# Edits to a minibinder against a DUF2971 protein

The target was a DUF2971 domain-containing protein from Flavobacteriales.

Target sequence: MYYKFRDLKNYKYILDIFLNQRLFSSSFINLNDNFEGQFFSNNFGESKRVRLNPNKEKHISICSFSENYKSHLMWSHYANGHRGIAIGFEIDKSEYKIDKVEYNGLGSFENLPLKVDELKSVFLNKLNEWKYEEEYRIITEKQDYIKIKIKKVIFGAETKNHDKEIISKLIELVDNRIIIETYKG

Starting binder sequence: LSSYRYKSGPNLSPETRRAGFRAVLAEMARRNGFTDPRDFFRAMTFAQFLQWLDEVEAFFREIQAALRQ

Backbone model:
């Protein structure tokens, strides 16, 4: 089962996920890590840190999720300091290619311009300090929606009772088979 | 119709529930002067969002009552 962390700051985004059974694959330019789209070029034996040109490559889009809902850093960074949710879901692996992120540093490539498979590989290599994310990615050629089957929702340890009531009501109205839990830390 | 149970509401399929959300949204949009429900959804206040949930719940309860007859 995969998990997506969300804050509860925008109820419309939360509703869209549950009502339409989907996650968004967003352009890499919208990612919060400055190293996204960066790699080493070893062109002619000289290693340089290079950034993908956003004007040429902004179509490359990413949907990120994890198998680990127990990371305090993930709750802090992506669920508004434990006040949000983790959404548990399944994906049809015959429909989507799910790649695991490696945490051994930025990708290194011999020549520019990068080939199509090398472009995707840029986004599958992160610095070791991000290893706690245990991240999986679906990389798409444009911004698009990824179909999912939502199985559970986990409230954070600090999610307000008011938010729990509203979101629980929304979920039960959409699909009463979705399991609702609270993470106790 | 669907045979599965909702804890406090009717036994409706997820597909029927989604259609109910969209139908109530369309009615609320018309009441608020929107021709396109998507424009109403984009402009919707938090108070209107809560009202939408309440009206969906009421709509599903009406369907449940009709099915019991």
């Amino acid at each position: 089962m995969y998990y997506k962390f969300r804050d509860l700051k925008n109820y419309k985004y939360i509703l869209d996920i549950f009502l339409n059974q989907r996650l968004f694959s967003s352009s890499f330019i919208n990612l919060n890590d400055n190293f996204e789209g960066q790699f080493f070029s070893n062109n002619f034996g000289e290693s340089k840190r290079v950034r993908l040109n956003p004007n040429k490559e902004k179509h490359i889009s990413i949907c990120s999720f994890s198998e680990n809902y127990k990371s305090h850093l993930m709750w802090s960074h992506y669920a508004n300091g434990h006040r949000g949710i983790a959404i548990g879901f399944e994906i049809d692996k015959s429909e989507y290619k799910i790649d695991k992120v490696e945490y051994n540093g930025l990708g290194s490539f011999e020549n520019l311009p990068l080939k199509v498979d090398e472009l995707k590989s840029v986004f599958l290599n992160k610095l070791n300090e991000w290893k706690y994310e245990e991240e999986y990615r679906i990389i798409t050629e444009k911004q698009d929606y990824i179909k999912i089957k939502i199985k559970k929702v986990i409230f954070g340890a600090e999610t307000k009772n008011h938010d729990k009531e509203i979101i629980s009501k929304l979920i039960e109205l959409v699909d009463n088979r979705i399991i609702i839990e609270t993470y106790k830390g | 119709l669907s045979s599965y149970r909702y804890k406090s509401g009717p036994n409706l399929s997820p597909e029927t529930r989604r259609a109910g959300f969209r139908a109530v949204l369309a009615e609320m949009a018309r009441r608020n002067g929107f021709t396109d429900p998507r424009d109403f959804f984009r402009a919707m206040t938090f108070a209107q969002f809560l009202q939408w949930l309440d009206e969906v719940e009421a709509f599903f309860r009406e369907i449940q009552a009709a099915l019991r007859q």

Nothing here was measured in an experiment: all structures and outcomes are computational predictions.

## Helix 3 and the N-terminal loop near target L173

Step 1 made F60->L in the binder's helix 3, and the ranking was about the same. F60 had rested against target L173, which the smaller leucine only grazed. That contact seemed to matter little here, and the starting design remained the parent, the design on which the next edit was made.

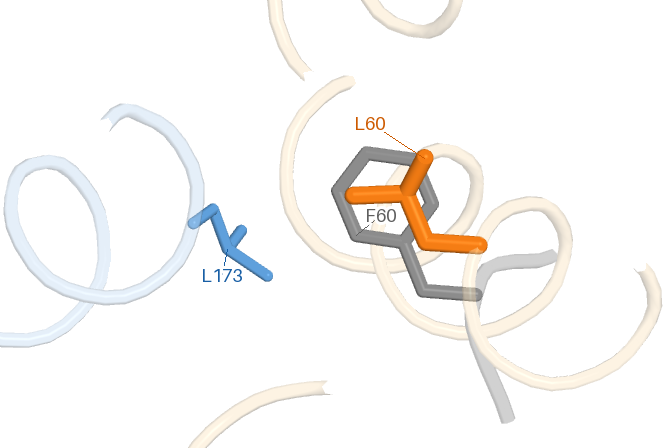
F60->L beside target L173, with the old side chain in gray, the new one in orange and the target in blue. Only one of the repeated predictions is pictured each time, with dashes for its possible hydrogen bonds; a bond that most other predictions lack is treated as absent in the text.

Step 2 tried E57->I, one turn earlier in that helix, and ranked far lower. E57 had formed a salt bridge with target K169 and packed against both K169 and L173. The variant could not be placed on the target with confidence, so its contacts were unknown, but isoleucine's inability to pair with a charged lysine was a plausible cause.

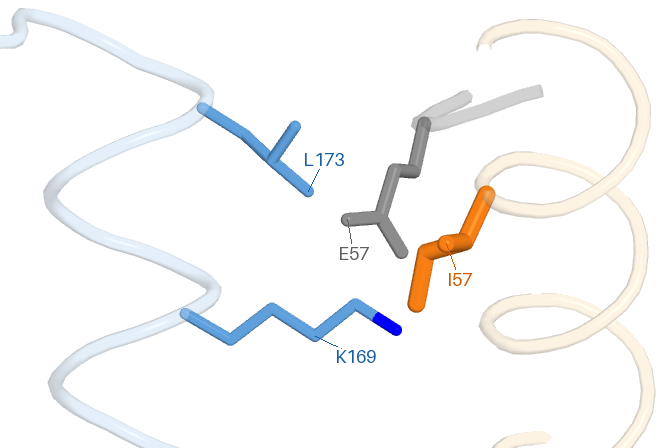
E57->I, laid onto the parent's pose, with target K169 and L173.

In step 3, P10->L in the binder's N-terminal loop ranked higher and gave a new parent. Proline had made no consistent target contact, and leucine only brushed target L173 and N176. Elsewhere, binder L1 reached target K184 and binder Y4 met target E165 and S168, although binder F41 and V56 lost some packing. Removing proline's backbone constraint may have let the loop settle along the target.

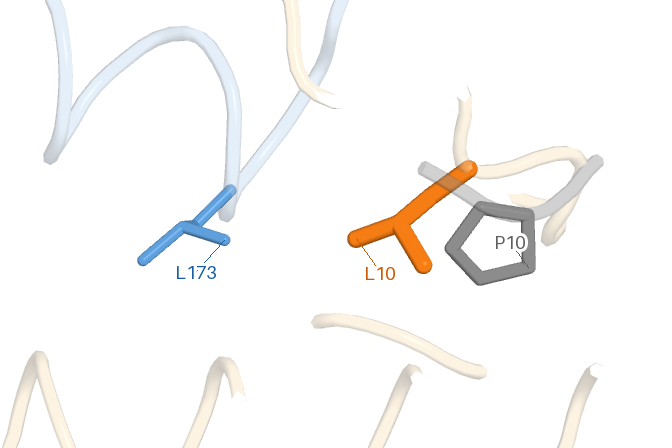
P10->L with target L173.

Step 4 returned to helix 3 with E57->Q, which ranked lower. Glutamine still lay against target L173 but lost the salt bridge to target K169, and some of the binder's loop packing went too. Because glutamine is nearly the shape of glutamate, this comparison pointed to the negative charge as the useful feature.

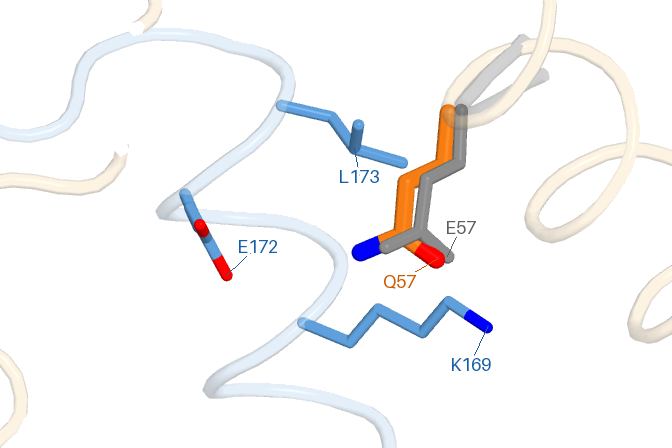
E57->Q with target K169, E172 and L173.

## Facing target residues Y11 to Q21

Step 5 placed F46->S at the start of the binder's helix 3, and the design ranked far lower. The phenyl ring had packed against target Y11 and I166, spanning two target helices. Serine held no lasting contact, and binder L1 and Y4 also lost packing. A small polar side chain probably left this hydrophobic patch uncovered.

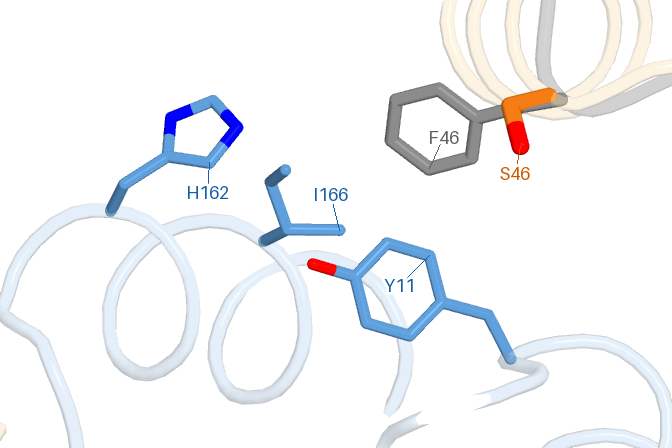
F46->S with target Y11, H162 and I166.

With R18->L in the binder's helix 1, step 6 ranked lower. Arginine had made a salt bridge to target D175, donated a hydrogen bond to the backbone of target F18, and lain along target L19, Q21 and V174. Leucine kept only the L19 contact. It apparently replaced part of arginine's nonpolar stem but none of the work done by its charged tip.

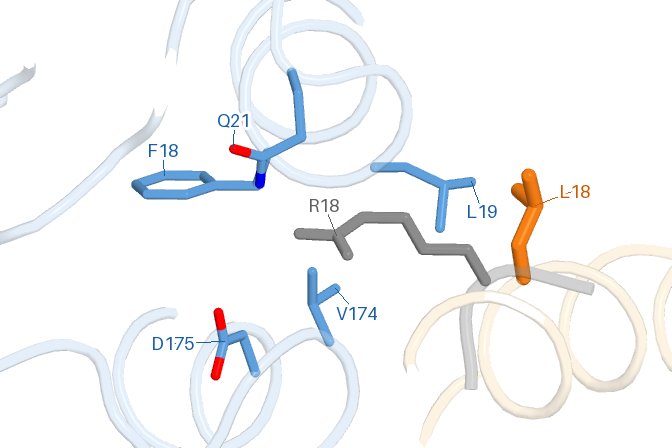
R18->L with target F18, L19, Q21, V174 and D175.

Step 7, M44->E in the loop between binder helices 2 and 3, ranked far lower. Methionine had made only glancing contact with target K12, and no reliable pose emerged for the variant, so the contacts did not explain the drop. A nearby lysine was evidently no guarantee that an acid would fit.

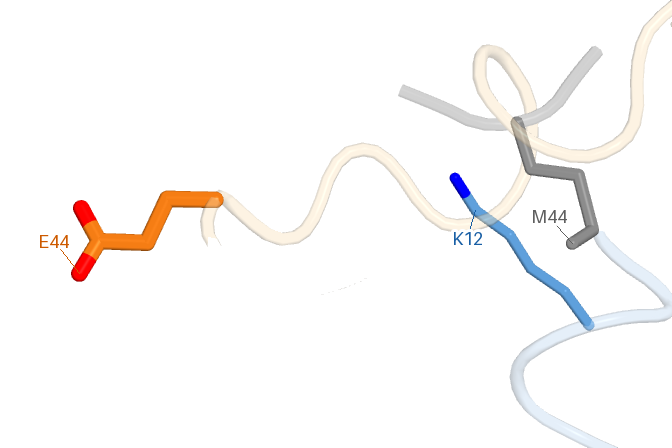
M44->E, laid onto the parent's pose, with target K12.

## Helices 2 and 3 and their neighbours

Step 8 repeated F60->L, now on the parent carrying L10, and it ranked higher and was kept. As before, packing against target L173 dwindled to a light touch, which did not account for the gain. Set beside step 1, the result suggested that an edit's effect can depend on the rest of the sequence.

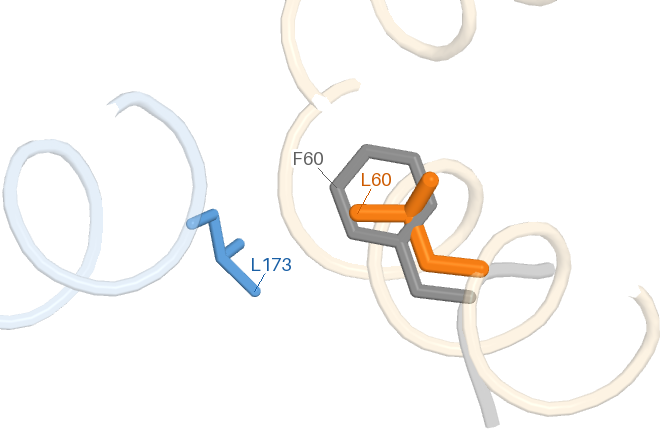
F60->L with target L173.

Step 9 combined F41->Q + E57->R + L60->E across binder helices 2 and 3, and ranked far lower. Position 41 traded a backbone hydrogen bond to target K12, and packing against K12 and Y13, for a hydrogen bond to target D16. R57 still met target L173 but put a positive charge where the salt bridge to target K169 had been. E60, like leucine, hardly reached L173. The charge reversal was a reasonable suspect given step 4, but the three effects could not be separated.

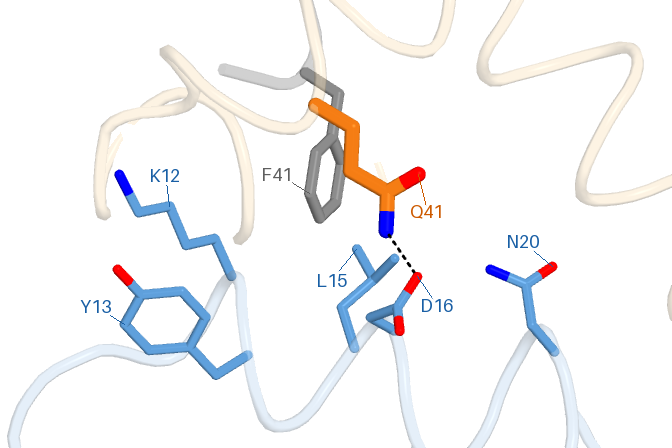
F41->Q with target K12, Y13, L15, D16 and N20.

Step 10 made F41->K alone, and the variant ranked lower than the parent. The backbone hydrogen bond to target K12 survived, but the ring's packing against K12 and Y13 was gone, and binder P14 and R18 lost contacts too. Less hydrophobic surface, or a positive charge beside target K12, could have been responsible.

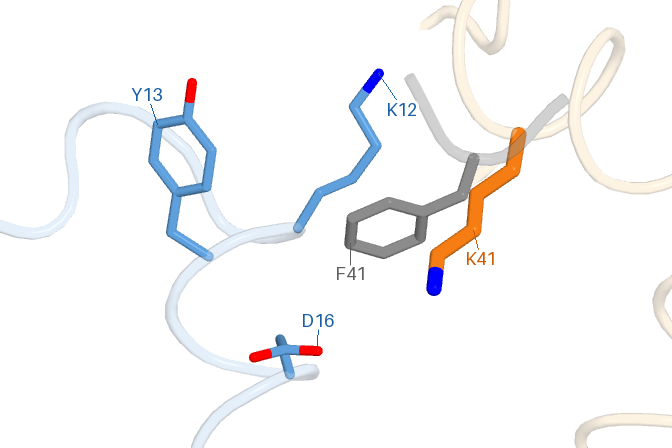
F41->K with target K12, Y13 and D16.

In step 11, Y4->F + F21->A + F41->L ranked higher, and all three edits passed into the parent. In the binder's N-terminal loop, F4 lacked tyrosine's hydroxyl and lost touch with target N161, while keeping its packing against target K164 and its backbone hydrogen bond to S168. In helix 1, F21 had contacted target L15, L19, L173 and V174, whereas alanine only skimmed L19 and V174. In helix 2, position 41 moved from target K12 and Y13 onto L15 and D16.

Binder R17 also gained a salt bridge to target E172 and binder M44 settled against target L15, while R17 and R18 lost some hydrogen bonds to the target backbone. The smaller side chains may have allowed the helices to reseat, though no single edit could be credited.

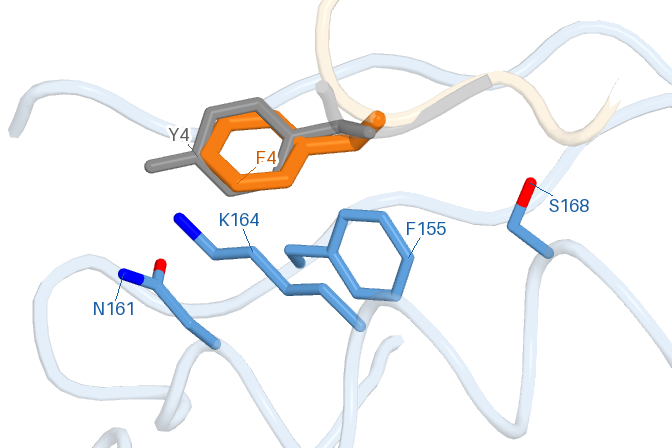
Y4->F with target F155, N161, K164 and S168.

## The interface rim and helix 1

Step 12 put A43->G at the end of the binder's helix 2 and left the ranking essentially unchanged. Both residues only grazed target K12, so the methyl group appeared to add little. The parent kept its alanine.

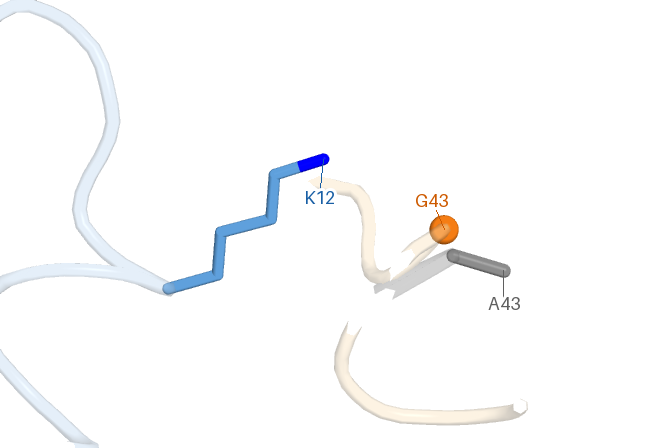
A43->G with target K12.

Step 13, L1->H at the binder's N-terminus, ranked about level with the parent and was not carried forward. Neither residue held a consistent target contact in this background, as might be expected of a mobile chain end.

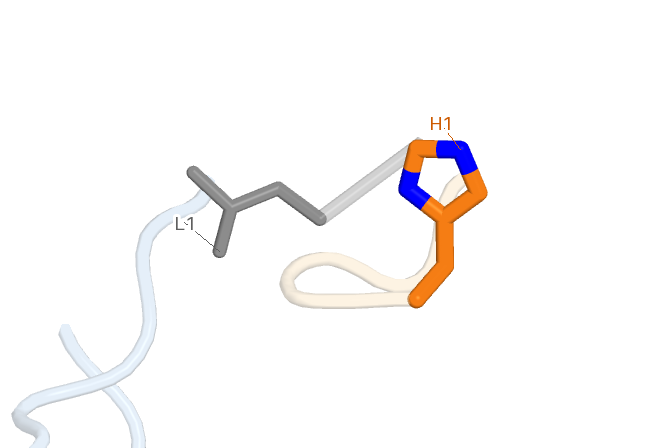
L1->H, with the parent laid onto the variant's pose and no target residue close enough to draw.

After A21->I in the binder's helix 1, step 14 ranked far lower. Isoleucine packed against target L19 and V174, which alanine had scarcely reached. However, binder R18 lost its packing against those same residues, and binder R17 lost its salt bridge to target E172. Size alone was an incomplete explanation, since earlier parents had carried phenylalanine here. Isoleucine branches close to the backbone, and that shape may have disturbed its neighbours in the rearranged interface.

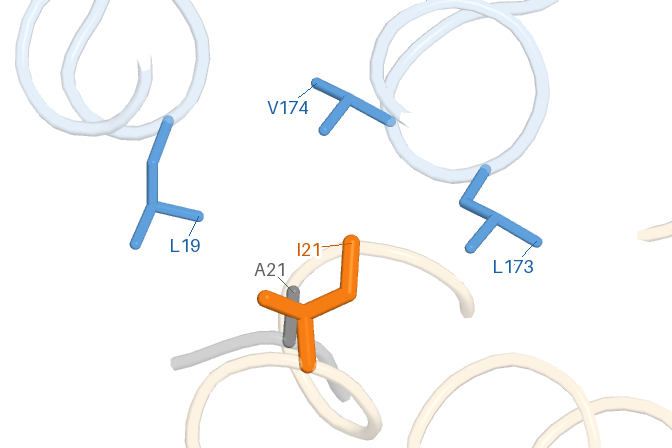
A21->I with target L19, L173 and V174.

Step 15 made R42->S in the binder's helix 2, with no real change in rank, and the parent was retained. Both residues hydrogen-bonded to target K12 through their own backbone, which probably explained why the side chain mattered so little.

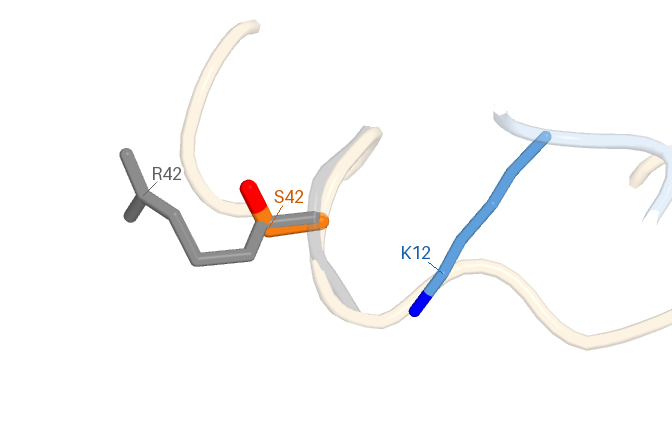
R42->S with target K12.

## The whole interface

The best design was the one from step 11. It carried Y4->F + P10->L + F21->A + F41->L + F60->L, ranked far higher than the start, and had a confidently predicted interface.

Final binder sequence: LSSFRYKSGLNLSPETRRAGARAVLAEMARRNGFTDPRDFLRAMTFAQFLQWLDEVEAFLREIQAALRQ

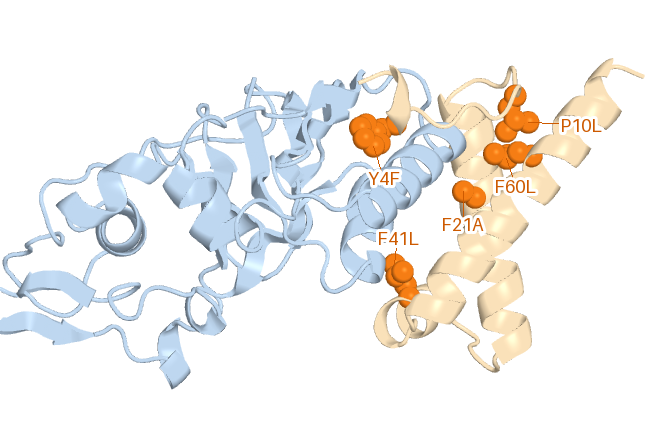
The final complex, with the target in pale blue, the binder in pale orange and the side chains that differ from the start as orange spheres.

The predictions favored a hydrophobic centre flanked by matched charges. In the centre, binder F46 covered target Y11 and I166, alongside binder F49, L50, W52, L53 and V56, which packed against the target but were never varied. At the flanks, they favored glutamate at binder position 57 for target K169, and arginine at 18 for target D175. Leucine was preferred to proline at binder position 10 and, in that background, to phenylalanine at 60. Hydrophobic residues fared best at 41, with leucine favored as part of a set that included F4 and A21. Binder positions 1, 42 and 43 tolerated the substitutions tried.

The choices to avoid in the binder, by these predictions, were removing the charge at 57 or 18, a small polar residue at 46, glutamate at 44, lysine at 41 and isoleucine at 21.